Q: The target is a tRNA nuclease CdiA C-terminal domain-containing protein from Coriobacteriia.

Target sequence: MPETGNIVIQGGVKPWPHELRTAEALAAHDLTVTFLVRKEGEHQSSADVEIDGIEWEMKSPISNNLSNVQKTLRKAAHQSSCIIYDSQRVKNLTDQQIERELRKQAKAFRSIKHVIFVTKKRNLIDIK

Starting minibinder sequence: YQELLDFIKMLADKASDKYADAVEDLYNQVEYVLYTGPYSDAEIARKMDEFRAKAEELEKAMNQ

This is the structural model for those sequences.
Amino acid sequence: MPETGNIVIQGGVKPWPHELRTAEALAAHDLTVTFLVRKEGEHQSSADVEIDGIEWEMKSPISNNLSNVQKTLRKAAHQSSCIIYDSQRVKNLTDQQIERELRKQAKAFRSIKHVIFVTKKRNLIDIK
Amino acid sequence: YQELLDFIKMLADKASDKYADAVEDLYNQVEYVLYTGPYSDAEIARKMDEFRAKAEELEKAMNQ
């Protein structure tokens, strides 16, 4: 078992640059992030990752519209009950605004079991 | 090429559900070519011209 964070990329997987940056932030906090080979549903551009044996859906939206938080969580929840939300590409909303909205929306979606918020300063916040 | 990324992000701010995925996908492609892809400077320049054309096409479609 890894004692420090790491990024593992299964053969044939080509993560987007933003996915790698999210994974790097997670690895910096001692998590091992594995990018999985996906055979069914491969039409999705989102990476599927595994952390501690659990599959997580990673989202790093680019819109500065706060209403996009709910939309993003709704889409992610169809893929996994465990969601990583990274604000690195959302310039005109503060992490405080995003955190507040994430807590509100994640609470409203009963199918969501866990949400980790990766802040612009690359800290992890447990939302749910 | 930061100007192109900023332009596409502005499109994402305004995109309806119909265009939101296409705009984000274009943004992701630009990031890949600039920061990750195995492209020469000449290939990057050519691809950026194509991406700019696609972004302008999306803007036009969104304004209809």
């Amino acid at each position: 078992m890894p004692e420090t964070g790491n990024i593992v990329i299964q053969g044939g997987v080509k993560p987007w640059p933003h996915e790698l940056r999210t994974a790097e932030a997670l690895a910096a906090h001692d998590l091992t992030v594995t990018f999985l080979v996906r055979k069914e549903g491969e039409h999705q551009s989102s990476a599927d990752v595994e952390i501690d044996g659990i599959e997580w859906e990673m989202k790093s939206p680019i819109s500065n519209n706060l209403s996009n938080v709910q939309k993003t969580l709704r889409k992610a929840a169809h893929q996994s009950s465990c969601i990583i939300y990274d604000s690195q590409r959302v310039k005109n909303l503060t992490d405080q605004q995003i955190e507040r909205e994430l807590r509100k929306q994640a609470k409203a979606f009963r199918s969501i079991k866990h949400v980790i918020f990766v802040t612009k300063k690359r800290n992890l916040i447990d939302i749910k | 090429y930061q100007e192109l990324l900023d332009f596409i992000k502005m499109l994402a701010d305004k995109a309806s559900d119909k265009y939101a995925d296409a705009v984000e996908d274009l943004y992701n492609q630009v990031e890949y070519v600039l920061y990750t892809g195995p492209y020469s400077d000449a290939e990057i320049a050519r691809k950026m011209d194509e991406f700019r054309a696609k972004a302008e096409e999306l803007e036009k479609a969104m304004n209809q």

All structures and effects on binding here come from computed models of the complex, not from measurements.

How does the first candidate, D25H in the binder's second helix, fare?

A: It is predicted to strengthen binding and becomes the running best. The aspartate only grazes target W16, whereas histidine rests against it. A ring probably suits the broad tryptophan surface better than a small, charged carboxylate.

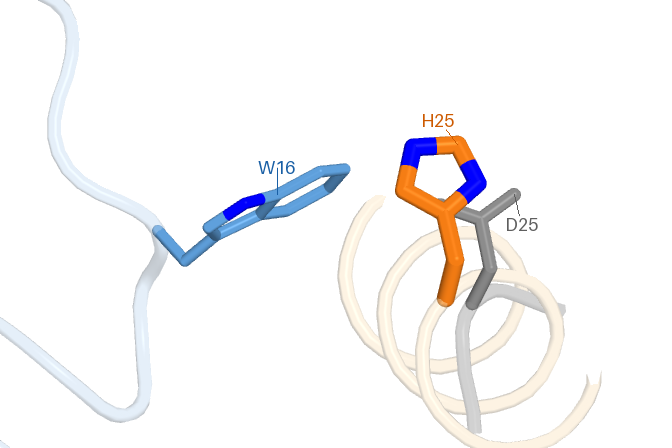
D25H beside target W16, with the old side chain in gray, the new one in orange and the target in blue. Only one of the repeated predictions is pictured each time, with dashes for its possible hydrogen bonds; some don't hold up in repeat predictions, and the text doesn't count them.

Q: With H25 carried forward, what about Q29M/E31A in the same helix?

A: Predicted affinity falls sharply. Binder Q29 only brushes target W16, but E31 forms salt bridges with target R21 and R89, which alanine cannot make. That loss is a plausible cause, though the edits come together and the variant cannot be placed reliably.

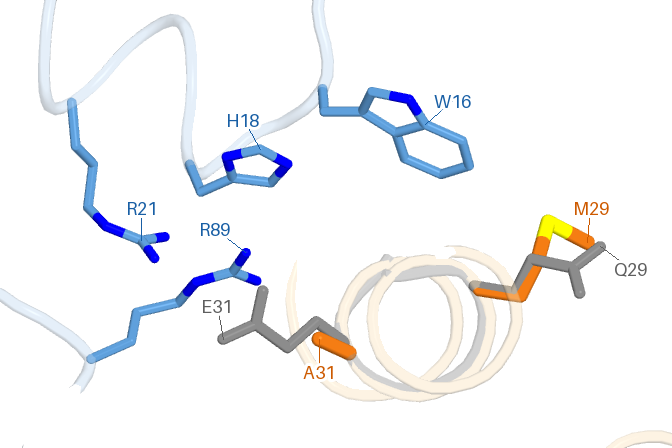
Q29M/E31A overlaid on the earlier pose, with target W16, H18, R21 and R89.

Q: What does D13N/Y39F do?

A: The calculation strongly disfavors it. In the running best, D13 in the first helix hydrogen-bonds with the target loop at S63, N64 and N65, while binder loop residue Y39 has no lasting contact. The variant's position is uncertain, so contacts cannot explain why such conservative edits cost so much.

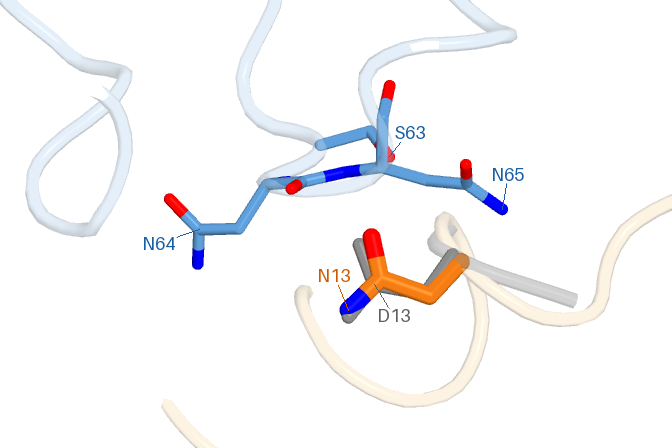
D13N superimposed on the earlier pose, beside target S63, N64 and N65.

Q: And A12N/Y27F, in the first and second helices?

A: This pair is expected to reduce affinity. Both positions still touch target I62, but binder position 12 loses target S63 and position 27 loses target R89. Asparagine may fit poorly where alanine sat close to the loop, although neither edit is isolated here.

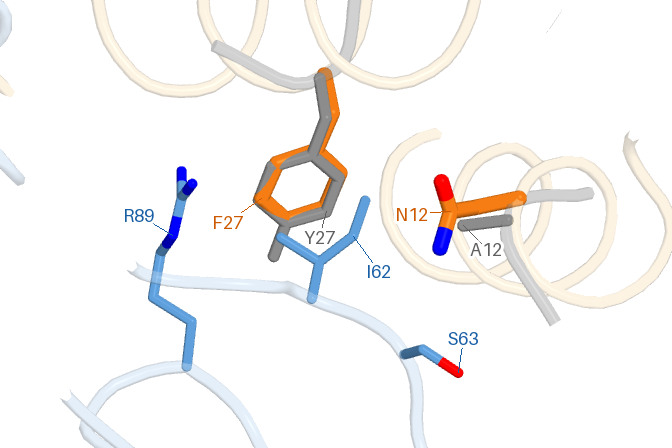
A12N/Y27F with target I62, S63 and R89.

Q: How does D6E/E24K compare with the running best?

A: It is predicted to weaken binding greatly. Binder D6, in the first helix, has no stable partner, while E24, in the second, pairs with target R89. No dependable arrangement emerges for the variant, but a lysine there would plausibly turn attraction into repulsion.

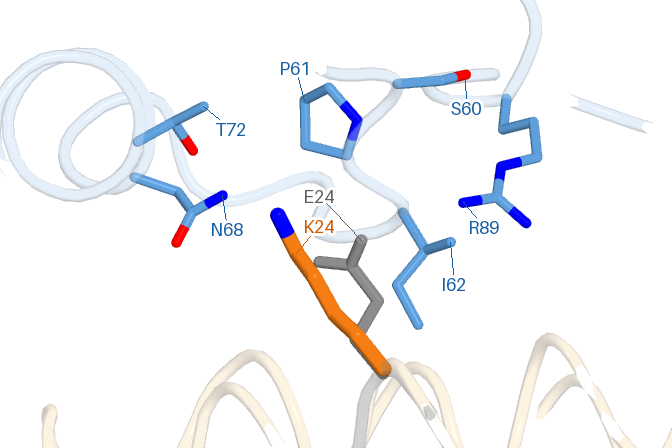
E24K overlaid on the earlier pose, with target residues including I62 and R89.

Q: What happens with E31M alone?

A: Predicted affinity drops steeply. The salt bridges to target R21 and R89 disappear, and methionine finds no lasting contact in their place. Binder D13 also loses its backbone hydrogen bond to target N65. Since methionine has a similar reach to glutamate, the negative charge appears to be what matters.

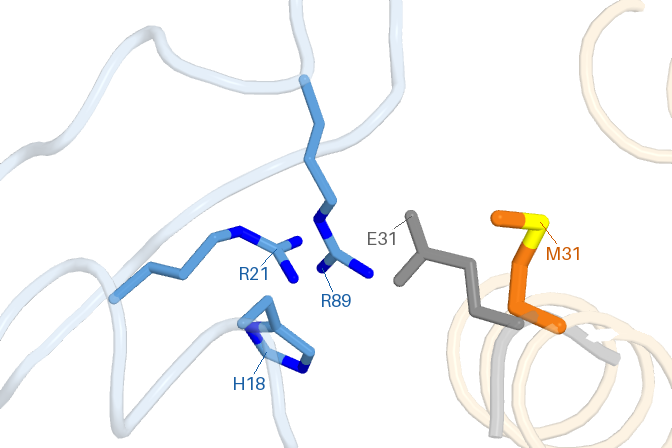
E31M near target H18, R21 and R89.

Q: What about two tyrosines in the second helix, A20Y/E31Y?

A: They are heavily disfavored by the calculation. Binder A20 only skims target K75, while tyrosine at 31 again removes the charge facing the two target arginines. That fits the E31M result, but the variant's placement is unreliable and A20Y may contribute.

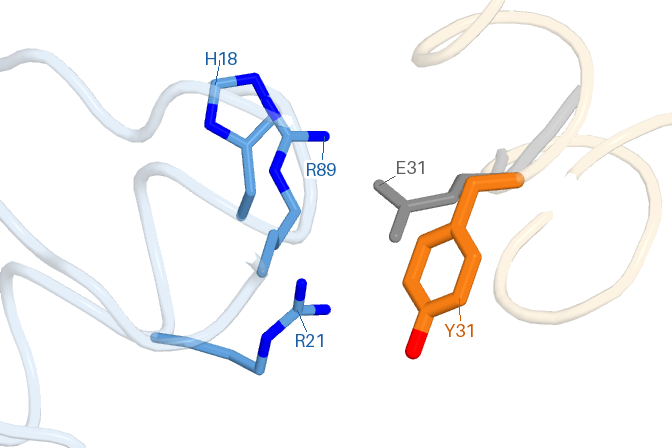
E31Y set onto the earlier pose, with target H18, R21 and R89.

Q: How does N28D, in the middle of that helix, turn out?

A: Predicted affinity is about unchanged, so N28 stays. The asparagine lies against target W16 and H18 and hydrogen-bonds to H18 and R89. Aspartate keeps the W16 contact and forms a salt bridge with R89, but lets go of H18, and binder E24 loses its own bridge to R89. The gain and losses may cancel.

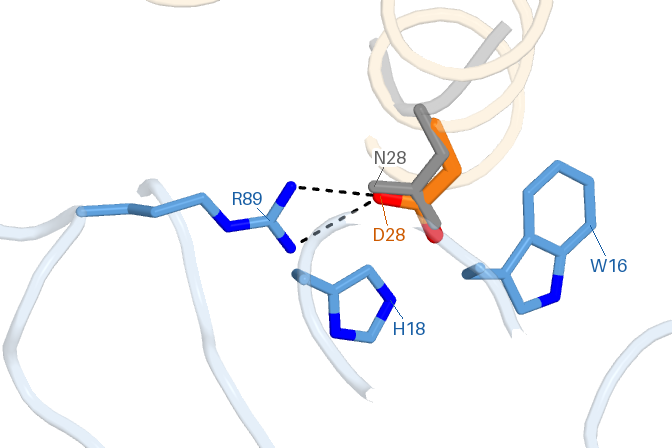
N28D among target W16, H18 and R89.

Q: And D21S/Y27E, also in the second helix?

A: A large reduction in affinity is expected. Binder D21 forms a salt bridge with target K75, and Y27 leans on target I62 and R89. The edits remove both a charge and a ring, and either loss could matter, since the variant has no trustworthy modelled position to tell them apart.

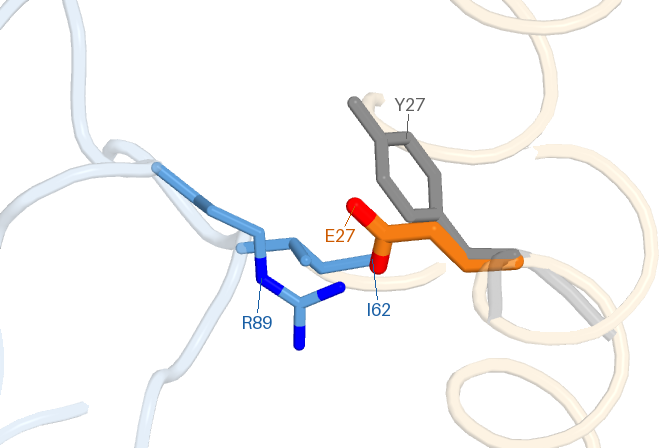
Y27E overlaid on the earlier pose, beside target I62 and R89.

Q: What does N28F give?

A: It is predicted to weaken binding severely. Phenylalanine cannot make the asparagine's hydrogen bonds to target H18 and R89, and may be too bulky. The variant's own contacts are uncertain, but with aspartate tolerated, the site seems to suit a small polar side chain.

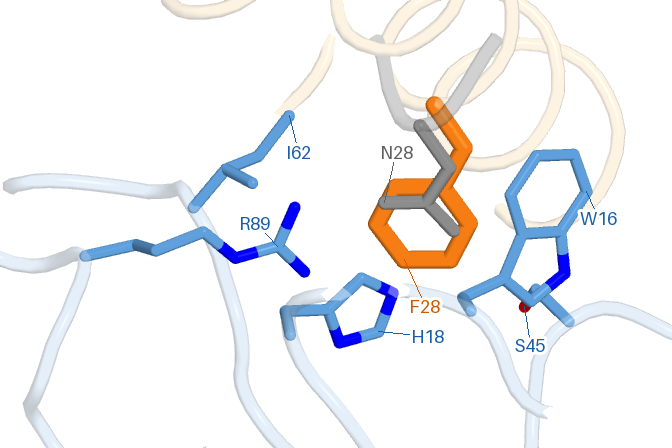
N28F with target W16, H18, S45, I62 and R89.

Q: What about K9V in the first helix?

A: Predicted affinity rises substantially, making this the running best. Lysine hydrogen-bonds to the backbone of target R89, whereas valine settles against target I62. Covering that hydrophobic side chain is probably worth more than a hydrogen bond from a flexible lysine, and removing a positive charge near the arginine may also help.

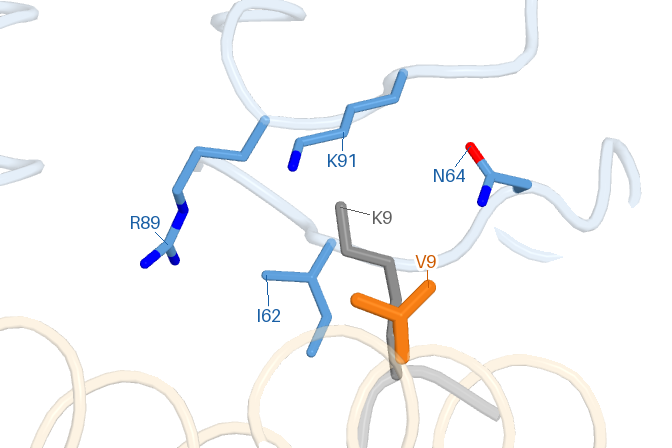
K9V with target I62, N64, R89 and K91.

Q: With V9 and H25 in place, how does Y27G fare?

A: The calculation disfavors it by a wide margin. Tyrosine lies against target I62 and R89, while glycine scarcely reaches I62. Losing the ring likely leaves a gap in the interface, and glycine may also loosen the binder's helix.

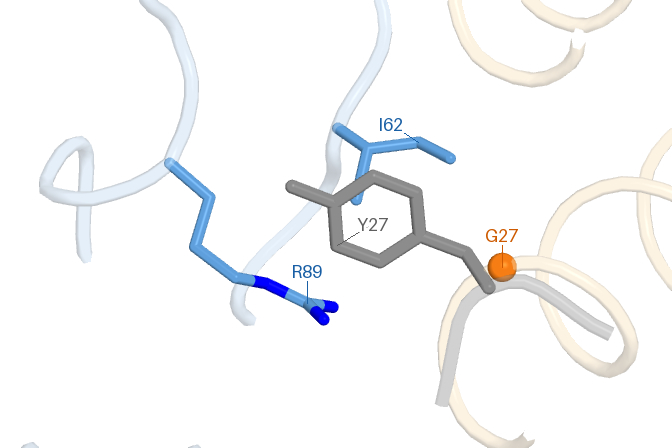
Y27G beside target I62 and R89.

Q: And A12Y?

A: Predicted affinity falls. Tyrosine touches target I62 and S63 as alanine does, but neighboring binder D13 trades packing against target N64 for S63 and N65 and loses its backbone hydrogen bond to N65. Binder D6 gains a salt bridge with target K91, apparently too little to compensate. The larger side chain may disturb the fit along this loop.

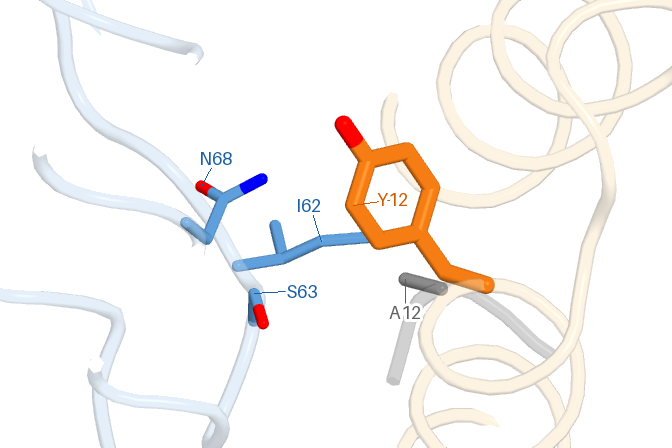
A12Y with target I62, S63 and N68.

Q: What does A15P do in the loop after the binder's first helix?

A: It leaves predicted binding much the same and is not kept. Proline, like alanine, makes only glancing contact with target K71. A salt bridge appears between binder D17 and that lysine, without evident benefit.

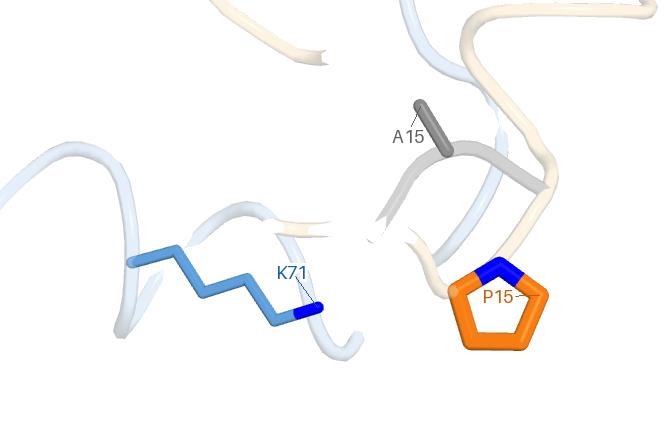
A15P near target K71, with the old binder overlaid on the new pose.

Q: How about D13N/T36S?

A: The calculation has no clear preference, so the running best stands. Asparagine keeps the contacts with target N64 and N65 but loses the hydrogen bond to S63. In the binder's loop, serine hardly reaches target P17, which threonine rests against. Binder D17 gains a bridge to target K71, and binder V9 slips off target I62. D13N is thus tolerable here, suggesting that the D13N/Y39F result involves Y39F or the earlier background.

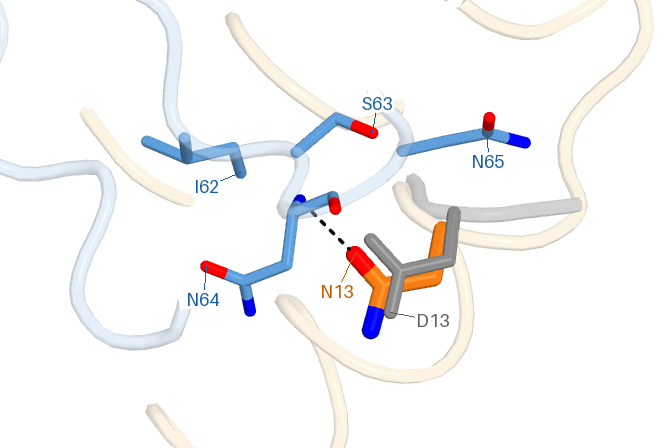
D13N with target I62, S63, N64 and N65.

Q: What comes of A12V/D13P?

A: It is expected to reduce affinity greatly. Valine retains target I62 but loses S63, and proline keeps none of the aspartate's contacts with target S63, N64 and N65. Proline lacks a polar side chain and tends to distort helices, so it is a likely cause, though valine may share the responsibility.

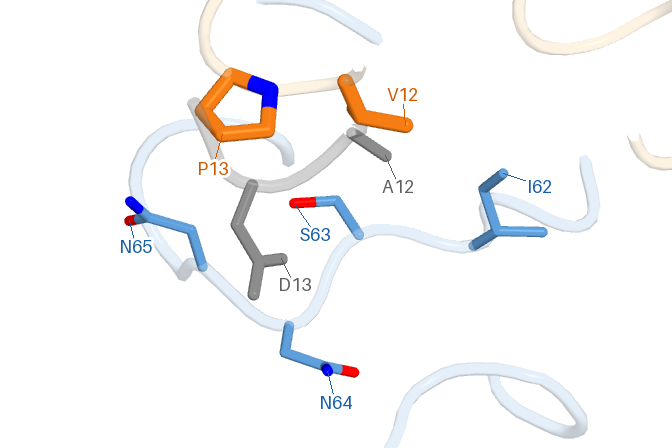
A12V/D13P beside target I62, S63, N64 and N65.

Q: And D13L/A15E?

A: Predicted affinity falls a long way. Leucine touches target N64 and N65 but makes none of the aspartate's hydrogen bonds, and binder V9 loses target I62. The new glutamate meanwhile hydrogen-bonds to target N65 and S67 and pairs with K71. These added contacts seemingly cannot replace those lost, though the edits are not separated.

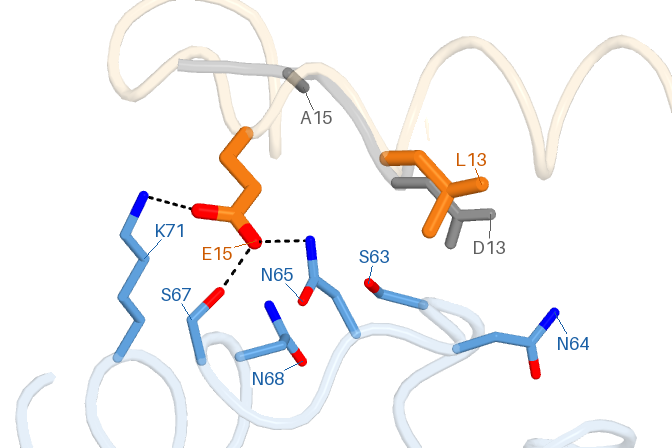
D13L/A15E with target S63, N64, N65, S67, N68 and K71.

Q: What is the effect of V9I?

A: Expected affinity holds about level, and V9 stays. Isoleucine meets target I62 as valine does, and binder D6 gains a salt bridge with target K91. Either branched hydrophobic side chain seems sufficient.

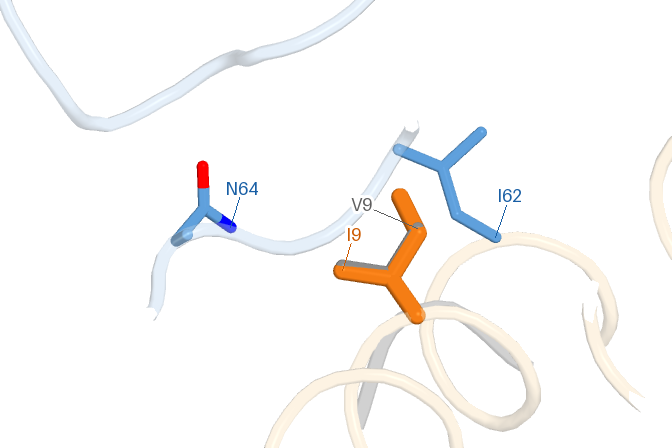
V9I beside target I62 and N64.

Q: How does Y27F/P38E fare?

A: It is expected to enhance affinity and becomes the running best. Phenylalanine keeps the contacts with target I62 and R89, so the tyrosine hydroxyl looks dispensable. In the binder's loop, P38 has no persistent partner, while glutamate forms a salt bridge with target K14, although binder T36 loses target P17. The new bridge may explain the gain, but neither edit appears alone.

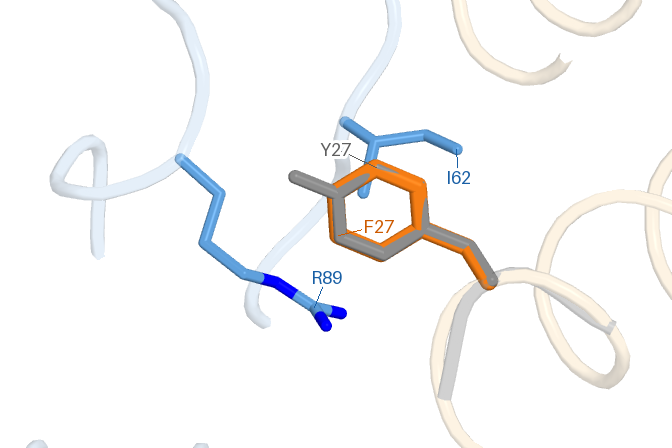
Y27F with target I62 and R89.

Q: Which design is best overall?

A: The one carrying K9V/D25H/Y27F/P38E. It is predicted to bind far more strongly than the start, and its interface is modelled with confidence.

Final sequence: YQELLDFIVMLADKASDKYADAVEHLFNQVEYVLYTGEYSDAEIARKMDEFRAKAEELEKAMNQ

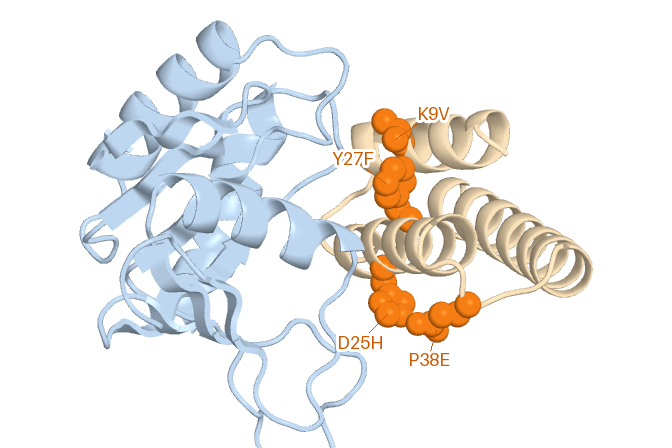
The final complex, with the target in pale blue, the binder in pale orange and the K9V/D25H/Y27F/P38E side chains as orange spheres.

Q: What does this target want from a binder?

A: The predictions favor hydrophobic cover for target I62, from valine or isoleucine at binder position 9, a small alanine at 12 and an aromatic ring at 27. Around target W16 they favor the rings of binder H25 and Y32, with a small polar residue at 28. The target loop from S63 to N65 appears to want a hydrogen-bonding partner at binder position 13, either aspartate or, in at least one setting, asparagine.

Acidic side chains meet the target's positive charges. Binder E31, pairing with target R21 and R89, has the clearest support. Binder D21, E24 and E38 pair with target K75, R89 and K14 respectively, though their evidence comes from combined edits.

The predictions argue against removing the charge at binder position 31, stripping the ring from 27 or adding bulk at 12 or 28. Less directly, they also disfavor lysine at 24 and proline or leucine at 13.